Fitting a helical minibinder to a hydrophobic face of a Bacillota peptidase-domain protein

The chemical problem at this site was how to cover a broad, greasy surface that offered few polar groups to fix a partner in register. The target, a peptidase S24/S26A/S26B/S26C domain-containing protein from Bacillota, presented helices rich in leucine, isoleucine and aromatic residues, bordered by a proline-containing loop and several basic side chains. The binder was an 89-residue protein with four helices.

Target sequence: MQIKNTSINDLYPVIAQLLENQDVKLIIKGNSMYPLLRSNVDSVVLTKKNKIKKYDVLFYKRENGEYIIHRLIGKKDNAFSMAGDFETELEYPIYEHQVIAVIRSFYRGKKHISCSNLLYKAYSFLWVMLFPNRSLIIAAIKKARYALQNKRWKLL

Starting binder: MKKEKKEEKILKKVIKKIKKQKRKLLKKGNPKAFDIYVLLLLAGALESMDDGKSVDKLKKIVIKTGKLLSKGDKKVIEIVIKMVKRLEN

The two are predicted to dock like this:
Amino acid sequence: MQIKNTSINDLYPVIAQLLENQDVKLIIKGNSMYPLLRSNVDSVVLTKKNKIKKYDVLFYKRENGEYIIHRLIGKKDNAFSMAGDFETELEYPIYEHQVIAVIRSFYRGKKHISCSNLLYKAYSFLWVMLFPNRSLIIAAIKKARYALQNKRWKLL
Amino acid sequence: MKKEKKEEKILKKVIKKIKKQKRKLLKKGNPKAFDIYVLLLLAGALESMDDGKSVDKLKKIVIKTGKLLSKGDKKVIEIVIKMVKRLEN
Repeated sequence: MQIKNTSINDLYPVIAQLLENQDVKLIIKGNSMYPLLRSNVDSVVLTKKNKIKKYDVLFYKRENGEYIIHRLIGKKDNAFSMAGDFETELEYPIYEHQVIAVIRSFYRGKKHISCSNLLYKAYSFLWVMLFPNRSLIIAAIKKARYALQNKRWKLL
Repeated sequence: MKKEKKEEKILKKVIKKIKKQKRKLLKKGNPKAFDIYVLLLLAGALESMDDGKSVDKLKKIVIKTGKLLSKGDKKVIEIVIKMVKRLEN
């Protein structure tokens, strides 16, 4: 069933319009921002683009029309390199005019966390600093998730 | 503004300690140990955010995680499983 993907794409132009006058809260769909944001559990609060900082999570539109929420990794030749927290490859170029909003805060379940929170800032800097090491780290996470879901960890 | 500058100093100190630990683990010739160390720090940071803890807690996690990693592979695997369990909740 692909209802949620279709529903999100239909709503994003409306969300961009709403952001002119208000912040918008969205439930995260998909795993690309894991482990920070868990699919169907966690939410983000989008605010209209103002000032883009290292290593903000941005709401932007790809050239193919897809709307994406991923992290700013770096900047080169006046364009952004982007990646989800659970991804190992950079998306480049993404231009500033494609950016619609910045995440100002998020919910981990019911816990509301501001992007100005120092632990979050530490997380974001650490996770970007580790971008070259991500493939091994993500593989370890996936292996542990698989073991938990299949209850095989009981053999320890 | 005073609060922001104090918090930035703490963050810089934490990053510096993590960089020191990277060099230490690479000297021992186990580059996978650093990746696991960082995963433990990330999970500790997320858990601390969920619990509403301060950045001083992260400094303690940096130290504890380094000690834990030197105790052996079985302990590390158990901690990784526990962390993933927490992340799924």

Nothing here was measured: the structures were computed, and every effect on binding is a model's presumably reasonable guess. Each mutant was built on the best design so far, the baseline. Mutated positions belong to the binder, and the residues they contacted belong to the target.

The first mutant changed E to F at position 88, in helix 4, where the glutamate had hydrogen-bonded to Y34 and formed a salt bridge with R145. The mutation was predicted to boost binding and became the baseline. The new ring lay against Y34 and P35. Covering that tyrosine and proline was probably worth more than the polar pairs, which would have competed with water.

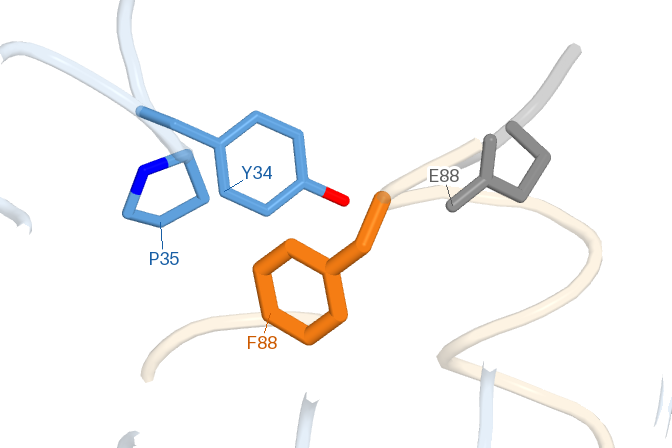
E to F at position 88 beside target Y34 and P35, with the old binder overlaid on the new pose (old side chain gray, new orange, target blue). Dashes in these pictures mark polar contacts in a single prediction; the text follows the consensus of the predictions, so the two can differ.

Next came L to I at position 46, S to H at 48 and K to R at 85. L46, in helix 2, had rested on P35, L36, R108 and Y123; S48 had grazed L119, and K85 had touched L148. The set was predicted to be neutral and was not kept. I46 held only R108 and Y123, H48 stayed marginal, and R85 added L156, while binder D50 lost its salt bridge to R108. Small gains and losses may have cancelled.

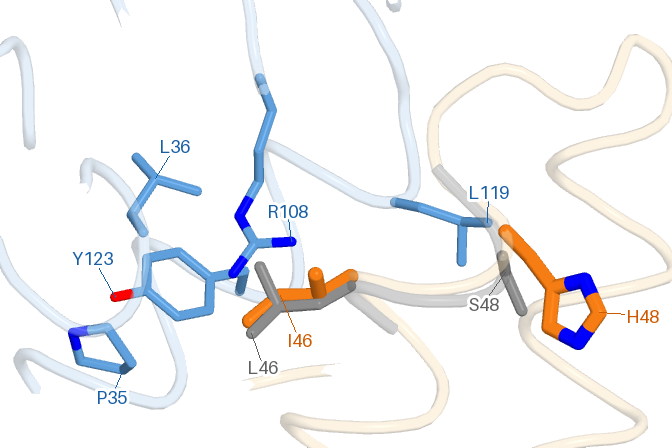
L to I at position 46 and S to H at 48, with target P35, L36, R108, L119 and Y123.

In helix 3, V to I at position 55 lengthened a side chain that sat on L118. This mutant was predicted to bind far better and took over as baseline. Isoleucine touched the same leucine, so the contacts alone did not explain the size of the gain. Its extra carbon may have filled the space more snugly.

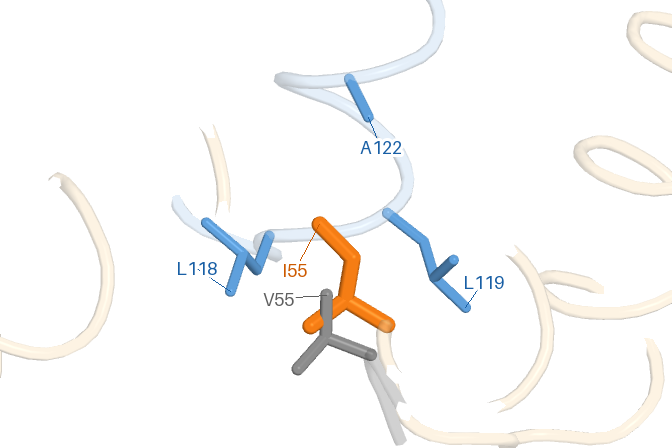
V to I at position 55, with target L118, L119 and A122.

The next mutant combined V to G at position 38, D to E at 50 and G to V at 66. V38 had packed against L130 and I137, D50 had paired with R108, and G66 had made no consistent contact. Predicted binding diminished sharply, and the model could no longer place the binder with confidence. Glycine would remove nonpolar surface and weaken helix 2, while valine at 66 might crowd the fold, but neither was tested alone.

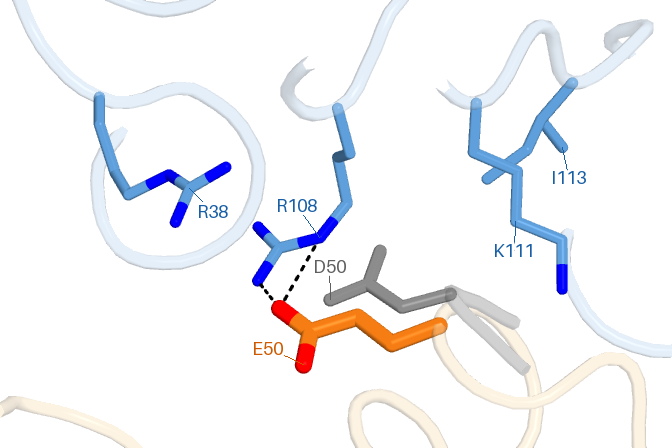
D to E at position 50, with target R38, R108, K111 and I113.

K to R at position 22, in helix 1, was tried with V to L at 84 and L to F at 87. The lysine had leaned on L130 and hydrogen-bonded to N133, V84 had touched A144 and L148, and L87 had brushed R108. Together they were predicted to be deleterious. R22 kept the hydrogen bond but left L130, L84 traded L148 for W153, and F87 made only glancing contact. The added bulk apparently bought little packing.

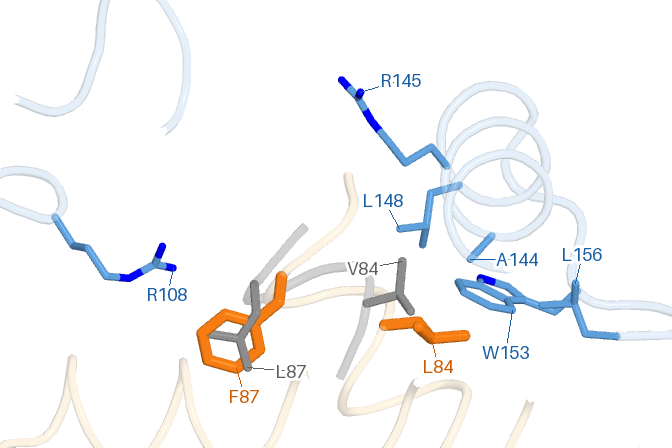
V to L at position 84 and L to F at 87, with target R108, A144, R145, L148, W153 and L156.

M to Q at position 49 altered a helix 2 residue nestled among I113, L119, Y120 and Y123. This single mutation was predicted to diminish binding severely, leaving no reliable model of the complex. Glutamine is about as long as methionine, so polarity was the likely cause: an amide in that hydrophobic pocket would shed water with little to bond to in return.

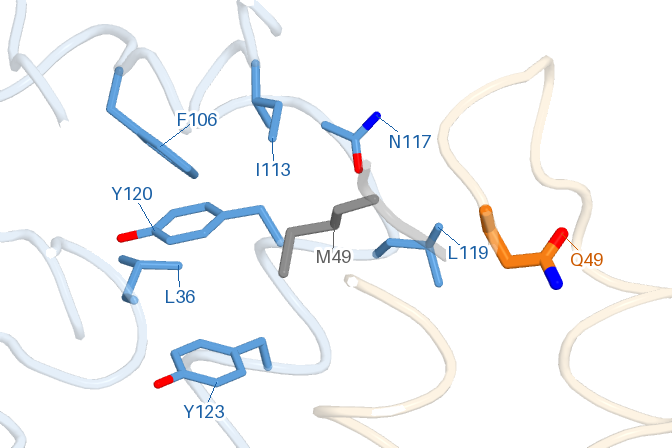
M to Q at position 49, overlaid on the earlier pose, with target residues including I113, L119, Y120 and Y123.

Back in helix 1, I to V at position 15 trimmed a side chain that packed against F125. The mutant was predicted to bind worse. Valine only skimmed the ring, suggesting that the missing carbon was needed to reach it.

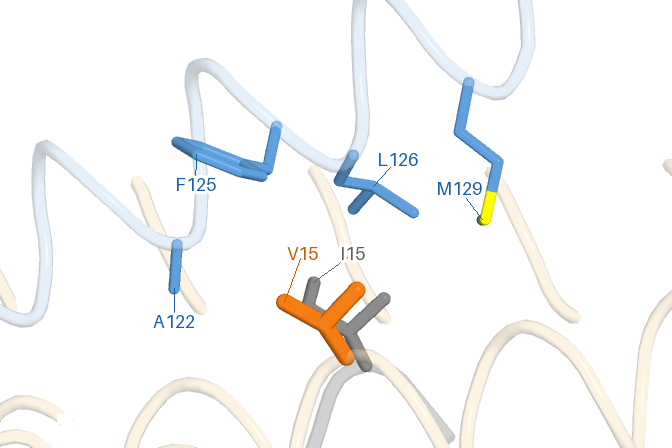
I to V at position 15, with target A122, F125, L126 and M129.

Another mutant carried D to Y at position 35, L to I at 46 and L to A at 58. D35 had touched A140, L46 had lain between the P35 loop and Y123, and L58, in helix 3, had rested on L119. The combination was predicted to be strongly deleterious. Y35 found no stable partner, I46 lost L36, and A58 still met L119. Alanine may have left a cavity there, though its share of the loss could not be separated.

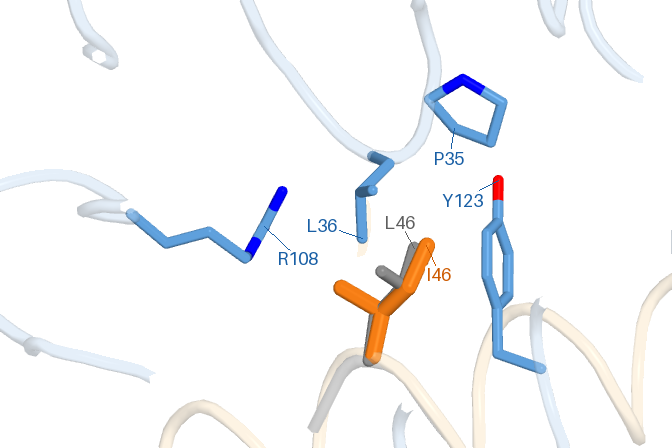
L to I at position 46, with target P35, L36, R108 and Y123.

K to Y at position 22 was then joined with L to I at both 42 and 46. K22 had contacted L130 and N133, L42 had sat on Y123, L126 and W127, and L46 had its same partners around P35 and Y123. Binding was predicted to be much worse. Y22 kept the lysine's contacts, I42 lost L126, I46 lost L36, and binder I18 came away from M129. These modest shifts did not readily account for so large a drop.

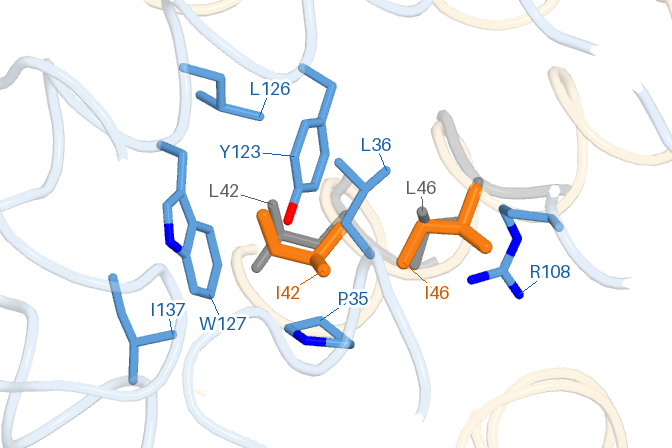
L to I at positions 42 and 46, with target residues including P35, Y123, L126 and W127.

L to I at positions 42 and 46 appeared again, on the same baseline, now with L to Y at 58, where the leucine had contacted L119. This set was predicted to be beneficial, and all three mutations entered the baseline. I42 retained Y123, L126 and W127, I46 touched P35 and Y123, and Y58 stayed on L119. Since the preceding mutant shared both isoleucines, the difference lay in gaining Y58, keeping K22, or both. The broader ring may have covered L119 better.

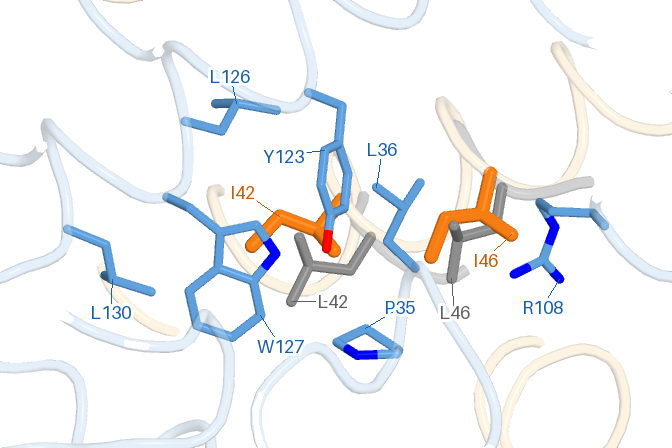
L to I at positions 42 and 46, with target residues including P35, Y123, W127 and L130.

The following mutant made A to L at position 45, I to E at 46 and I to V at 55. A45 had faced Y123, I46 had touched P35 and Y123, and I55 had packed against L118 and L119. The changes were predicted to diminish binding greatly, and no trustworthy docking emerged. Plausibly the carboxylate was unwelcome on a nonpolar patch, leucine crowded Y123, and valine surrendered the earlier gain.

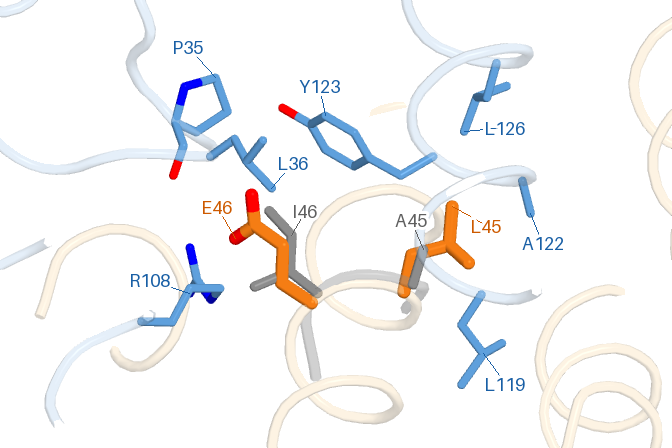
I to E at position 46 and A to L at 45, with target residues including P35, R108 and Y123.

L to Y at position 41, I to L at 42 and N to D at 89 came together. L41 had contacted L126, I42 had spanned Y123, L126 and W127, and the terminal N89 had touched L148. This mutant was predicted to bind far worse. Y41 and D89 made no lasting contact, and L42 lost L126. Leucine at 42 had served in earlier baselines, which cast more suspicion on the other two mutations.

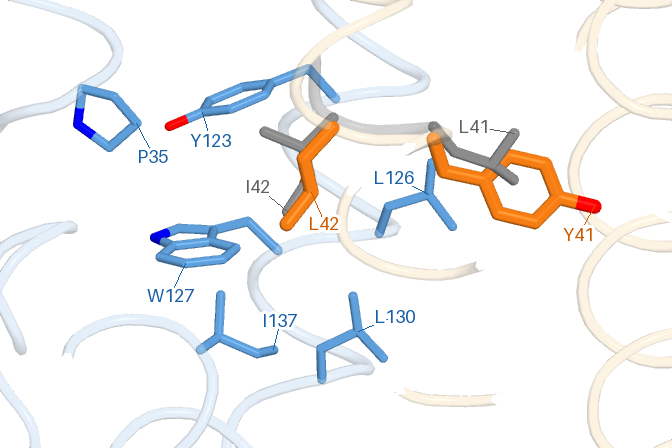
I to L at position 42 and L to Y at 41, with target residues including Y123, L126 and W127.

K to R at position 22 was then tested alone, in a baseline where the lysine had no persistent target contact. It was predicted to be deleterious. Arginine reached M129 while binder I18 lost that residue, so the larger head group may have displaced a better hydrophobic contact.

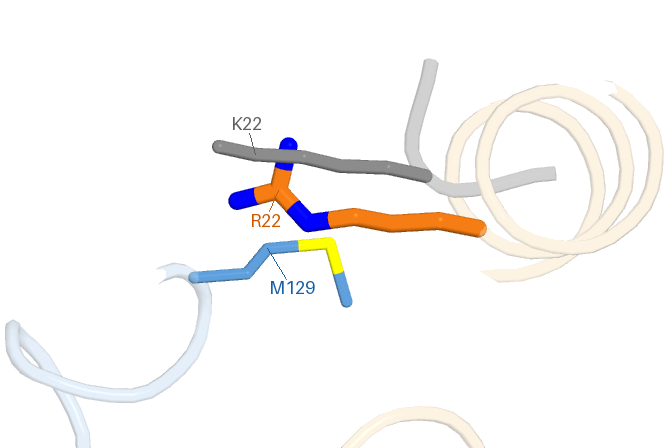
K to R at position 22, with target M129.

S to T at position 54 changed a loop residue that only grazed L119. Binding was predicted to be essentially unchanged, and the baseline stood. Threonine was just as peripheral, presumably leaving its added methyl little to do.

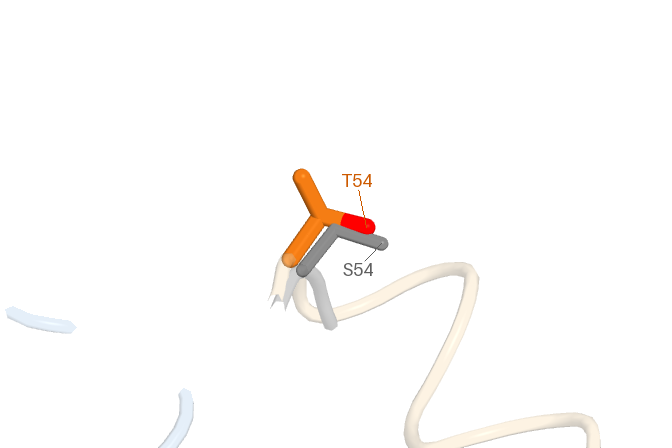
S to T at position 54, with no target residue near enough to be drawn.

The next set was A to L at position 45, Y to L at 58 and F to M at 88. A45 had touched Y123 and Y58 had touched L119, while F88 had packed against Y34, P35 and I141, with a backbone hydrogen bond to Y34. The prediction was for much worse binding. L45 added A122, but L58 made only faint contacts and M88 left its patch for L148. Losing both rings was a likely cost, although crowding at 45 could have contributed.

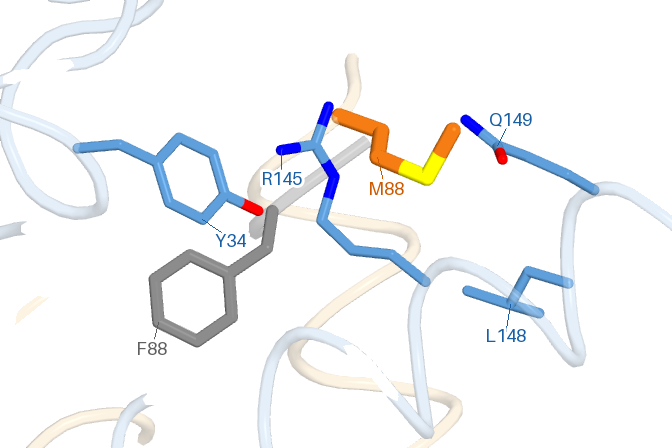
F to M at position 88, with the old binder overlaid on the new pose, and target Y34, R145, L148 and Q149.

F to L at position 34 was combined with D to E at 50 and K to L at 53. F34 had rested on M129, D50 had formed the salt bridge with R108, and K53, in a loop, had brushed L119. The trio was predicted to boost binding and became the baseline. L34 lost steady contact, E50 kept the bridge, and L53 remained marginal. Helix 1 shifted its packing, with binder I10, L11 and I15 gaining L118, F125 and L126 respectively, though other contacts lapsed. The benefit may have been indirect, and no one mutation could be credited.

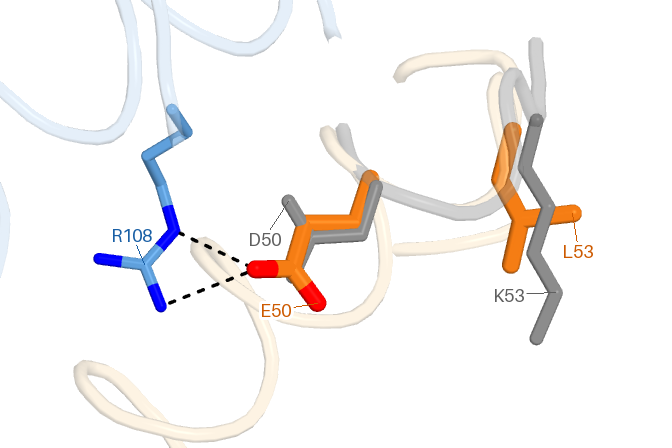
D to E at position 50 and K to L at 53, with target R108.

Another mutant introduced I to F at position 18, I to W at 42 and F to I at 88. I18 had contacted L126; I42 had sat on Y123, W127 and L130; and F88 had covered Y34, P35 and I141. The result was predicted to be strongly deleterious. F18 added M129 and L130, and W42 reached P35, I137 and I141 and hydrogen-bonded to Y123, while I88 moved to R145 and L148. The larger rings touched more but may have propped the surfaces apart, and position 88 had again left its patch.

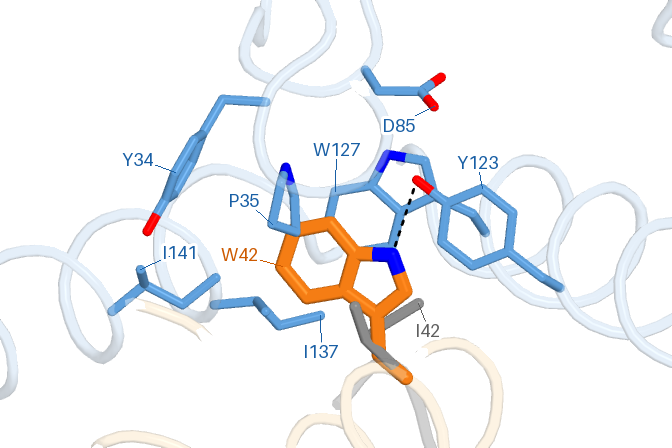
I to W at position 42, with target residues including P35, Y123, W127, I137 and I141.

I to R at position 55 replaced a side chain packed against L118 and A122. The mutant was predicted to bind far worse, and its placement on the target became uncertain. A long, charged residue was probably a poor match for a spot where isoleucine had outperformed valine.

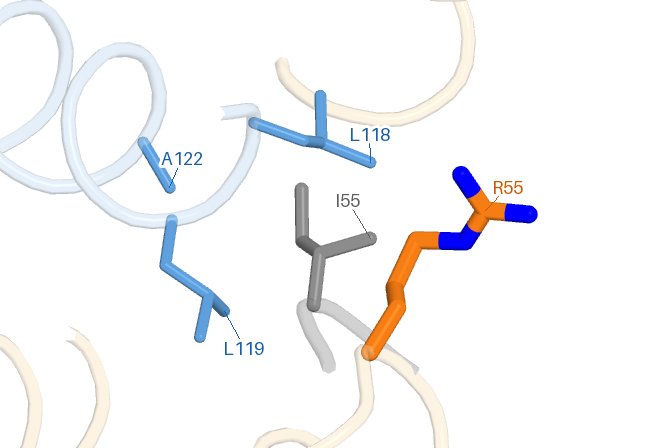
I to R at position 55, with target L118, L119 and A122.

The best design overall was therefore the baseline carrying L34, I42, I46, E50, L53, I55, Y58 and F88. It was predicted to bind far better than the starting binder, with a confidently modelled interface.

Final binder: MKKEKKEEKILKKVIKKIKKQKRKLLKKGNPKALDIYVLLLIAGAIESMEDGLSIDKYKKIVIKTGKLLSKGDKKVIEIVIKMVKRLFN

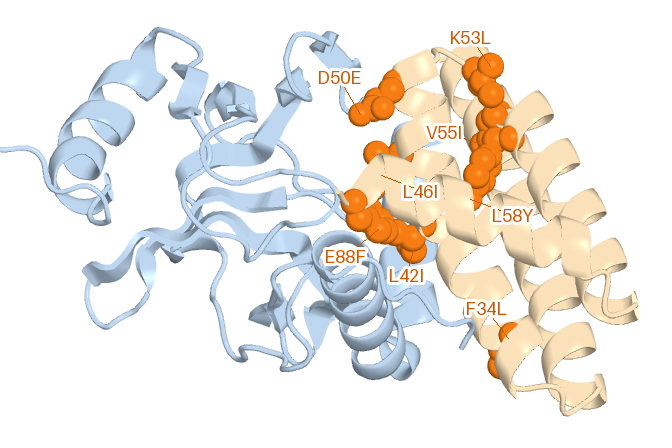
The whole final complex, with the target pale blue, the binder pale orange and side chains that differ from the start as orange spheres.

For this target, the predictions favored closely fitted hydrophobic side chains. Single mutations gave the clearest evidence, supporting binder M49 in the pocket of target I113, L119, Y120 and Y123, binder I55 against target L118, binder I15 against target F125, and binder F88 over target Y34 and P35. Combined mutations suggested, less firmly, medium aliphatic residues at binder positions 38, 42 and 46 along the target surface from Y123 to L130 and the P35 loop, alanine at 45, and tyrosine at 58 beside target L119. At the rim, the favored design kept an acid at binder position 50 for target R108, and lysine at 22 near target N133. The predictions argued against polar or charged groups at 49 and 55, against shortening 15 or 55, and against adding bulk merely to touch more of the target.